Client: The target is an XRE family transcriptional regulator from Bacillota: MQESSLALKIKALRRMRNWTQAELATQAHISRSYVSELERGTREPTVGIIKNIADALEAPIDVFFDNVRTLNSEVIIPMLPPEIRAFIAQPESLEYIRIALKAKNLCINKVILSDIVDAIGKGKQK
The starting minibinder is: MSREELRFARNVAILLYIELEMELERLERDPDGDSEEGRRRAAELRAMLAFIKRQFKILNALLRQ

Predicted structure:
């Protein structure tokens, strides 16, 4: 089985709170061995167990599902730097965003892409 | 800052922490992660994770008041 993103998310959030597996187990009302199995990806929890874990960690349950809606505008936009927020409010920003999505979908390395953009910008300084 | 804004900030901190922790896990599994560049990146990730963890604790404290 592939390494589970759910397992990594549970472990990350537990560590974010500085909890041991035993402490998570107590708060989520499951055994310590069950937490260990979840974090290794050797056991698949029911939605009810995922809810108990989310409640214990005080995290939105959506975090545990592969759902891009968890990263929607209401969550991300307030955390953006002010200059980025100003840019996305401009009408032309959508075309630049579409280009960025294309680069992501083509798996273009973002560091290399940034260097290329910088080089193009320097060539246009006149 | 409203309680809704605090919840959104906390949720962003959670999402960023998860993304960076997963990147660190991938880097540590990669044999090339023992390179000087790989070790430098891992140190950067650990510093960012520590900072986000501190912000998360502050946001949770504000939400409990």
């Amino acid at each position: 089985m592939q390494e589970s993103s759910l397992a990594l998310k549970i472990k990350a959030l537990r560590r974010m709170r500085n909890w041991t597996q035993a402490e998570l187990a107590t708060q989520a009302h499951i055994s310590r061995s069950y937490v260990s199995e979840l974090e290794r990806g050797t056991r698949e929890p029911t939605v009810g167990i995922i809810k108990n874990i989310a409640d214990a960690l005080e995290a939105p349950i959506d975090v545990f599902f592969d759902n891009v809606r968890t990263l929607n505008s209401e969550v991300i936009i307030p955390m953006l730097p002010p200059e980025i927020r100003a840019f996305i409010a401009q009408p032309e920003s959508l075309e630049y965003i579409r280009i960025a999505l294309k680069a992501k979908n083509l798996c273009i390395n973002k560091v290399i892409l940034s260097d290329i953009v910088d080089a193009i910008g320097k060539g246009k300084q006149k | 800052m409203s309680r809704e804004e605090l919840r959104f900030a906390r949720n962003v901190a959670i999402l960023l922490y998860i993304e960076l922790e997963m990147e660190l896990e991938r880097l540590e599994r990669d044999p090339d992660g023992d390179s000087e560049e790989g070790r430098r990146r891992a140190a950067e990730l650990r510093a960012m994770l520590a900072f986000i963890k501190r912000q998360f604790k502050i946001l949770n404290a504000l939400l409990r008041q």

Consultant: All structures and binding effects here are computational predictions, with no experimental measurements behind them.

Client: What does isoleucine 14 to glycine do in the binder's first helix?

Consultant: It is predicted to impair binding. Neither version settles reliably on the target, so contacts cannot explain why, though glycine removes a hydrophobic side chain and tends to destabilize helices.

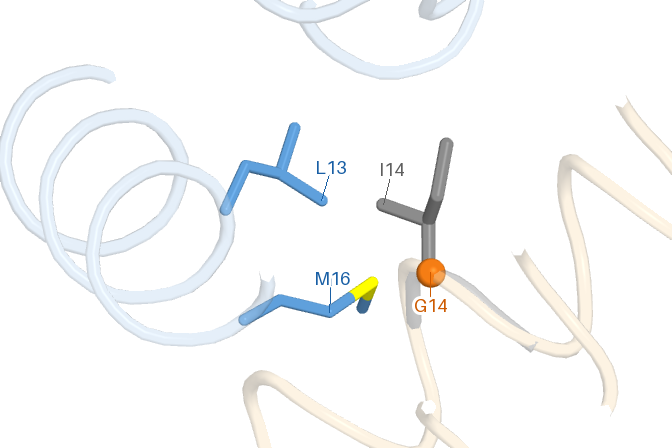
Isoleucine 14 to glycine near target Leu13 and Met16, with the old side chain gray, the new orange and target residues blue. Throughout, dashed lines are the polar contacts of just the one model drawn; the discussion ignores those that don't recur across predictions.

Client: And tyrosine 17 to glutamine, glutamate 21 to aspartate and arginine 29 to glutamate, in that helix?

Consultant: The trio underperforms in silico. Placement stays uncertain, and no single substitution can be blamed.

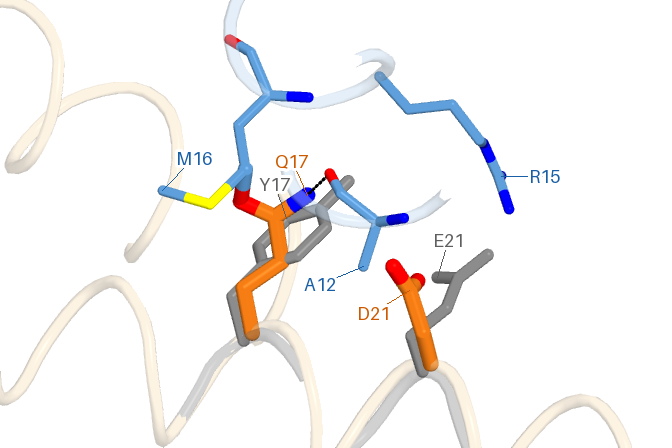
Tyrosine 17 to glutamine and glutamate 21 to aspartate, with target Ala12, Arg15 and Met16.

Client: What about lysine 53 to glutamine, in the second helix?

Consultant: That is predicted to be neutral. A defined pose does emerge, with Gln53 resting on target Met16 and hydrogen bonding to Asn18 and the backbone of Arg15 and Met16. The starting design remains the current lead.

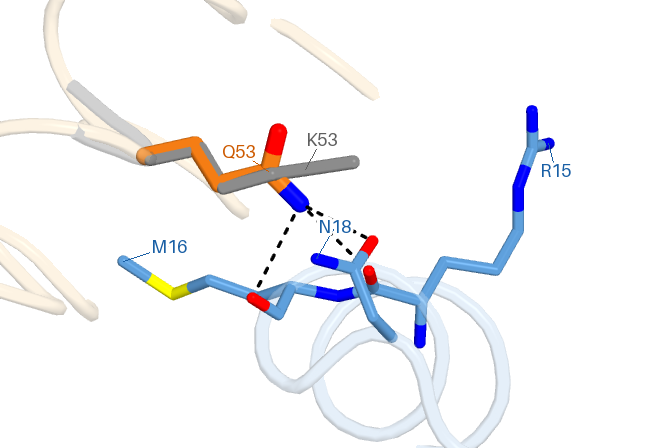
Lysine 53 to glutamine, with target Arg15, Met16 and Asn18.

Client: Glutamate 19 to asparagine, in the first helix?

Consultant: Affinity is expected to stay about the same, although Asn19 now lies against target Arg69 and Leu71 and hydrogen bonds to the Thr70 backbone.

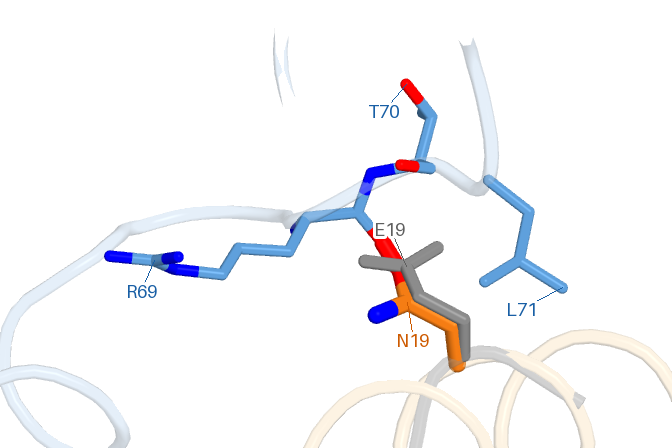
Glutamate 19 to asparagine, with target Arg69, Thr70 and Leu71.

Client: Glutamate 4 to alanine, near that helix's start?

Consultant: Removing this charge is predicted to be neutral, and the binder still lacks a dependable placement.

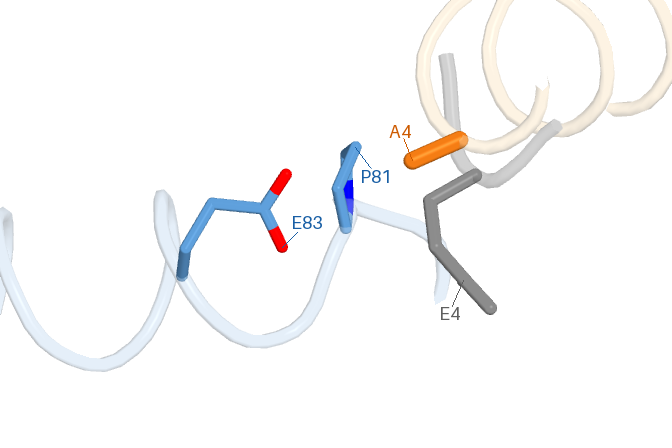
Glutamate 4 to alanine, with target Pro81 and Glu83.

Client: How about valine 12 to leucine with asparagine 60 to aspartate, one in each helix?

Consultant: Predicted binding hardly changes, so neither is kept. Leu12 grazes target Ile76 and Met79, while Asp60 forms a salt bridge with target Arg17 but sits near the similarly charged Glu58.

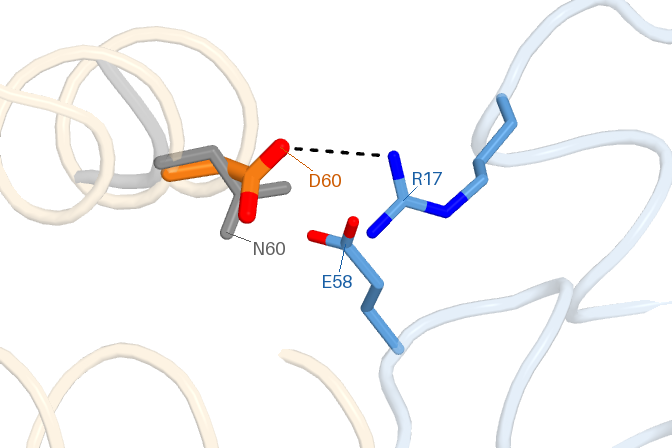
Asparagine 60 to aspartate, with target Arg17 and Glu58.

Client: Isoleucine 52 to phenylalanine, in the second helix?

Consultant: It performs about equally in silico, with no trustworthy pose to interpret.

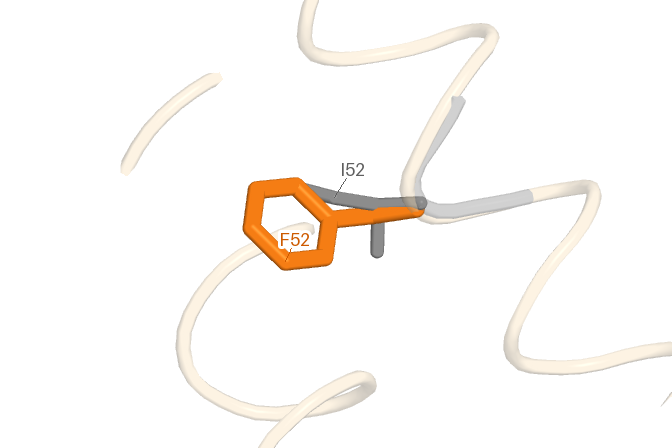
Isoleucine 52 to phenylalanine, with no target residue close enough to draw.

Client: Suppose one step combines leucine 15 to valine, lysine 53 to glutamine and asparagine 60 to aspartate.

Consultant: That design is expected to be a far stronger binder and becomes the current lead. Val15, in the first helix, meets target Val68. Gln53 again hydrogen bonds to the target's Asn18 and nearby backbone, and Asp60 pairs with Arg17. Those two were neutral in earlier settings, so the substitutions may cooperate, but Val15's own contribution is not isolated.

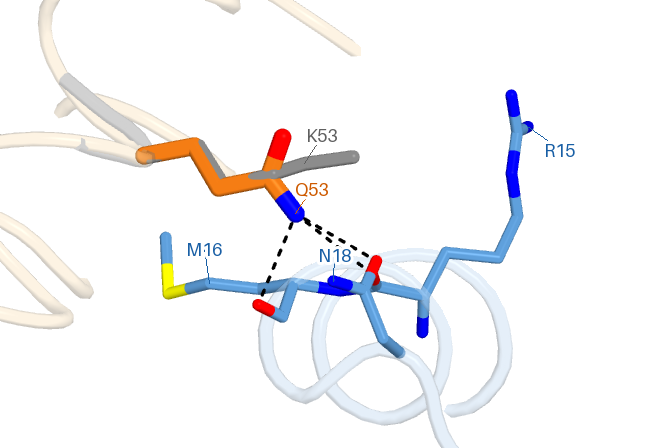
Lysine 53 to glutamine, with target Arg15, Met16 and Asn18.

Client: From there, tyrosine 17 to leucine?

Consultant: This is expected to reduce affinity. Leucine still touches target Ala12 and Met16, but the pose moves, and binder Gln53 loses its backbone hydrogen bonds and its contact with Met16. The broad aromatic ring may help hold the binder in position.

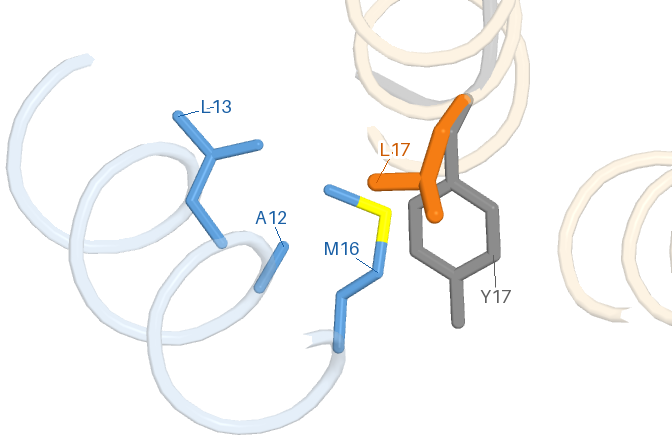
Tyrosine 17 to leucine, with target Ala12, Leu13 and Met16.

Client: Arginine 10 to histidine, asparagine 11 to isoleucine and methionine 22 to tryptophan, all in the first helix?

Consultant: Together they are predicted to be strongly deleterious. In the current lead, Arg10 forms a salt bridge with target Glu58, Asn11 rests on Pro60, and Met22 on Leu8. The variant has no reliable pose. Lost charge or added bulk could be responsible, but the effects cannot be separated.

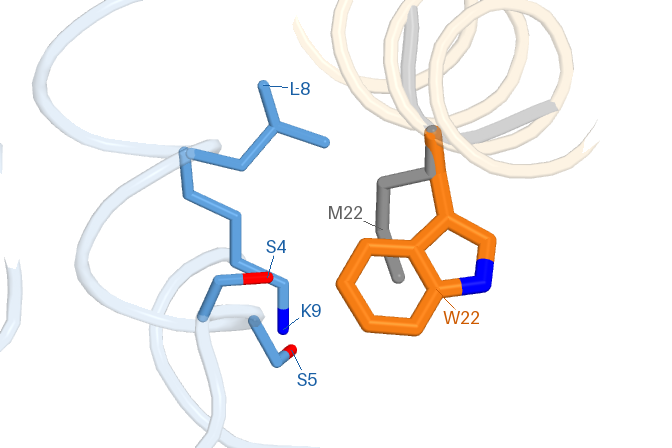
Methionine 22 to tryptophan, overlaid on the earlier pose, with target Ser4, Ser5, Leu8 and Lys9.

Client: Alanine 13 to glutamine, in the same helix?

Consultant: It is predicted to improve binding and is carried forward. Either residue only brushes target Met16, but the binder repositions: its Val15 gains contact with target Met79, and its Leu16 and Glu19 with Leu71. The benefit may therefore be indirect.

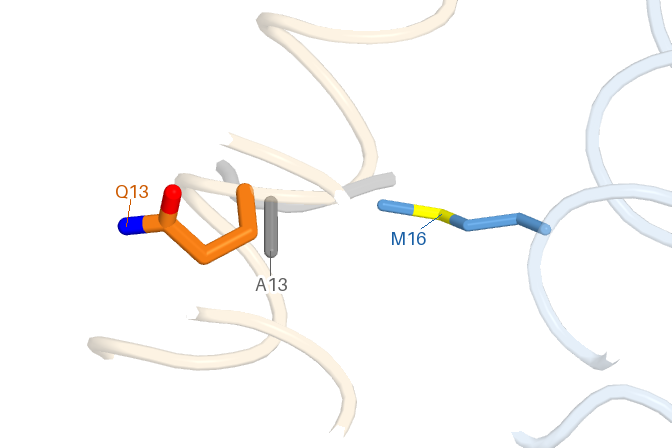
Alanine 13 to glutamine, with target Met16.

Client: Glutamate 25 to histidine in the first helix, plus lysine 57 to methionine in the second?

Consultant: The pair outperforms the current lead in silico, and both stay. His25 lies against target Leu8, as glutamate did, and Met57 skims Met16 and Asn18, as lysine did. These unchanged contacts do not explain the gain, though less charge beside hydrophobic residues might help.

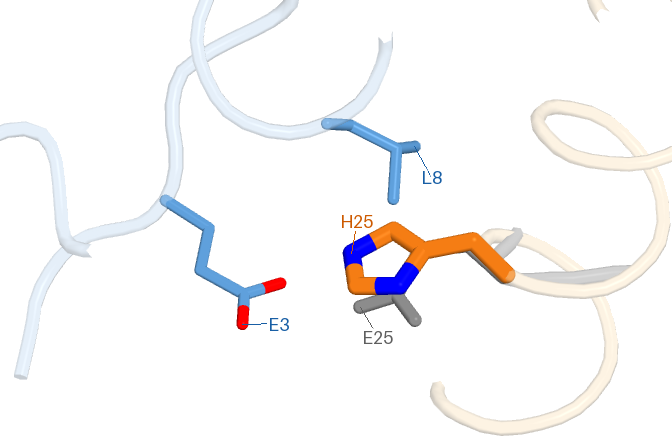
Glutamate 25 to histidine, with target Glu3 and Leu8.

Client: Glycine 33 to proline, in the binder's loop?

Consultant: This is predicted to be neutral and is not kept. The pose changes, but neither residue consistently touches the target.

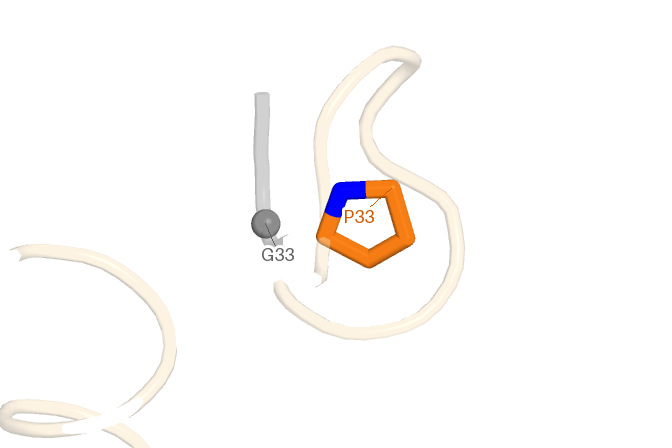
Glycine 33 to proline, with no target residue close enough to draw.

Client: Arginine 64 to histidine, at the second helix's end?

Consultant: Histidine is expected to enhance affinity, and joins the current lead. Arg64 sits near target Arg17, positive beside positive, whereas His64 hydrogen bonds to target Glu58. Trading repulsion for a polar partner plausibly explains the gain.

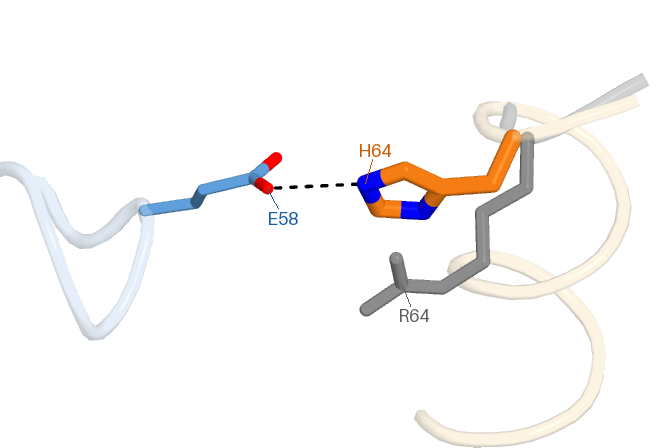
Arginine 64 to histidine, with target Glu58.

Client: Phenylalanine 56 to leucine, in that helix?

Consultant: The variant is expected to be a much weaker binder. Phe56 covers target Met16 and Arg17, while leucine reaches only Met16. As the pose shifts, binder Ile14 trades target Leu13 for Met16, and binder Arg10 stops nestling against Glu58. The ring seems to brace the wider interface.

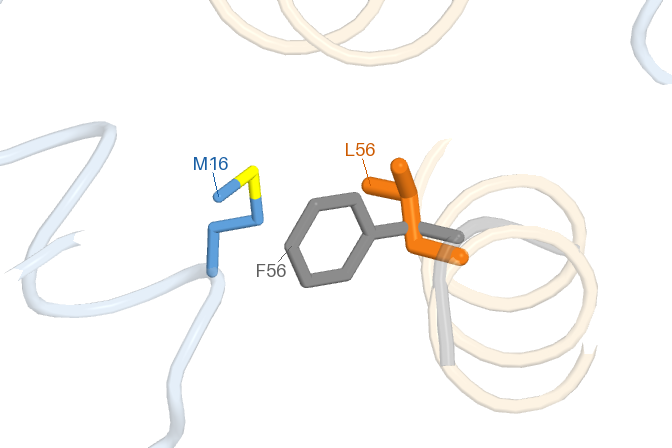
Phenylalanine 56 to leucine, with target Met16.

Client: Aspartate 60 to tyrosine?

Consultant: That is predicted to impair binding severely. Tyrosine lies against target Arg17 and hydrogen bonds to it, but the salt bridge is gone. Charge pairing apparently matters more than relieving the repulsion from target Glu58.

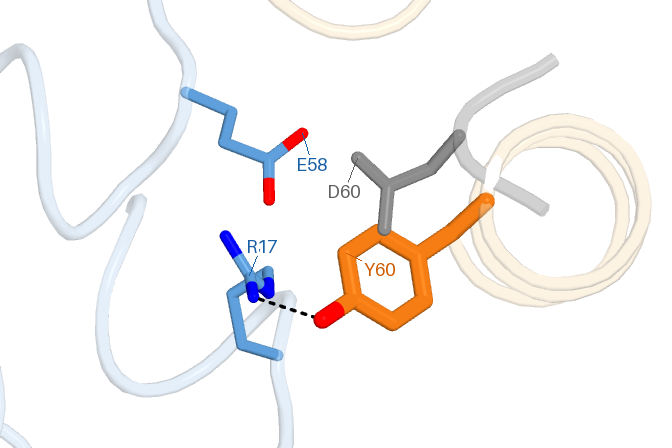
Aspartate 60 to tyrosine, with target Arg17 and Glu58.

Client: Glutamate 19 to lysine?

Consultant: Little change in affinity is expected, so glutamate stays. It lightly touches target Val68, Arg69 and Thr70, while lysine grazes Val68 and Asn72, and binder Phe8 gains contact with target Ile76. With asparagine also neutral earlier, this position looks tolerant.

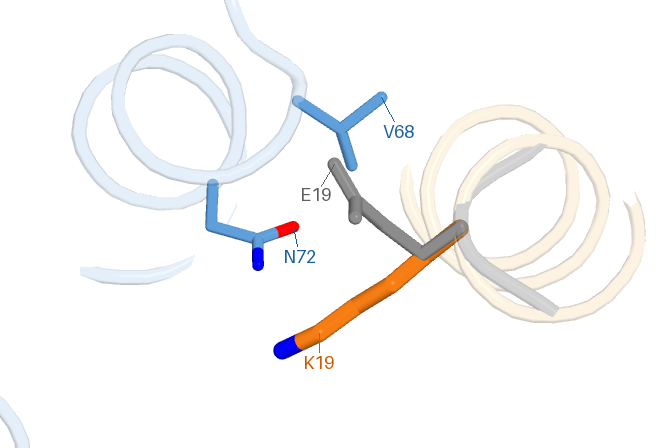
Glutamate 19 to lysine, with target Val68 and Asn72.

Client: Phenylalanine 8 to tyrosine with phenylalanine 56 to tyrosine?

Consultant: This step is predicted to be deleterious. Position 8, in the first helix, makes no lasting target contact either way. Tyr56 still covers target Met16 and Arg17 and adds a hydrogen bond to Arg17, yet the pose moves. Either new hydroxyl could be at fault.

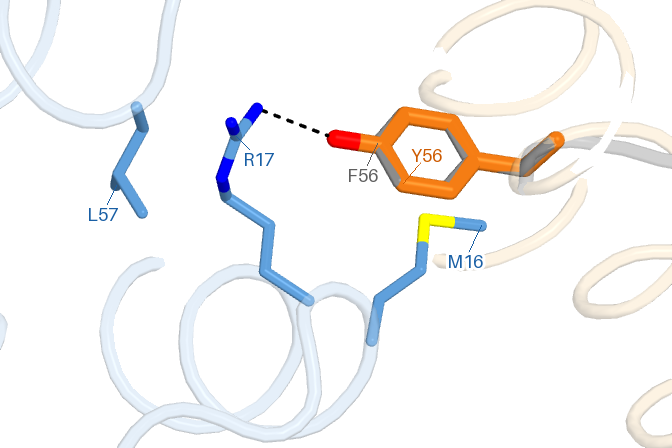
Phenylalanine 56 to tyrosine, with target Met16, Arg17 and Leu57.

Client: Which design comes out best, and what does this target want?

Consultant: The best carries Gln13, Val15, His25, Gln53, Met57, Asp60 and His64. It has a confidently modelled interface and is expected to be a far stronger binder than the start: MSREELRFARNVQIVLYIELEMELHRLERDPDGDSEEGRRRAAELRAMLAFIQRQFMILDALLHQ

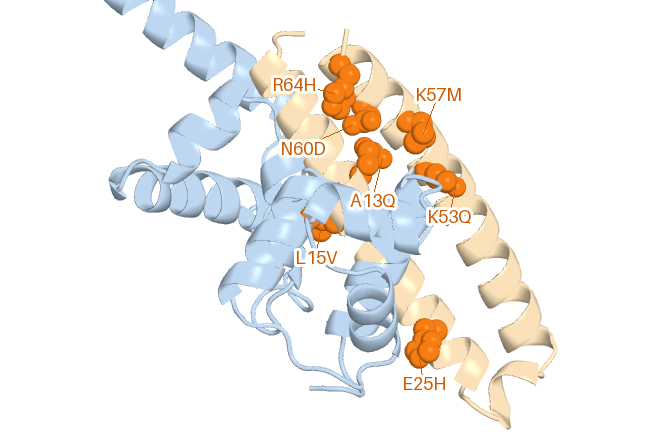
The final complex, with the target pale blue, the binder pale orange and side chains that differ from the start as orange spheres.

Consultant: The predictions favor a largely hydrophobic face on the binder's first helix: Ile14 against target Leu13, Ala59 and Pro60, Ile18 against Lys9, Leu13 and Val63, and Met22 with His25 against Leu8. They favor aromatic rings around target Met16, supplied by the binder's Tyr17 and Phe56.

Polar partners complete the modelled interface. Binder Gln53 hydrogen bonds to the target's Asn18 and Met16 backbone, negative Asp60 pairs with target Arg17, and positive Arg10 and hydrogen-bonding His64 engage target Glu58.

The predictions argue against glycine at binder position 14, leucine at 17 or 56, tyrosine in place of the charge at 60, and arginine at 64. Changing positions 10, 11 and 22 together also looks risky, while 19 and 33 appear more forgiving.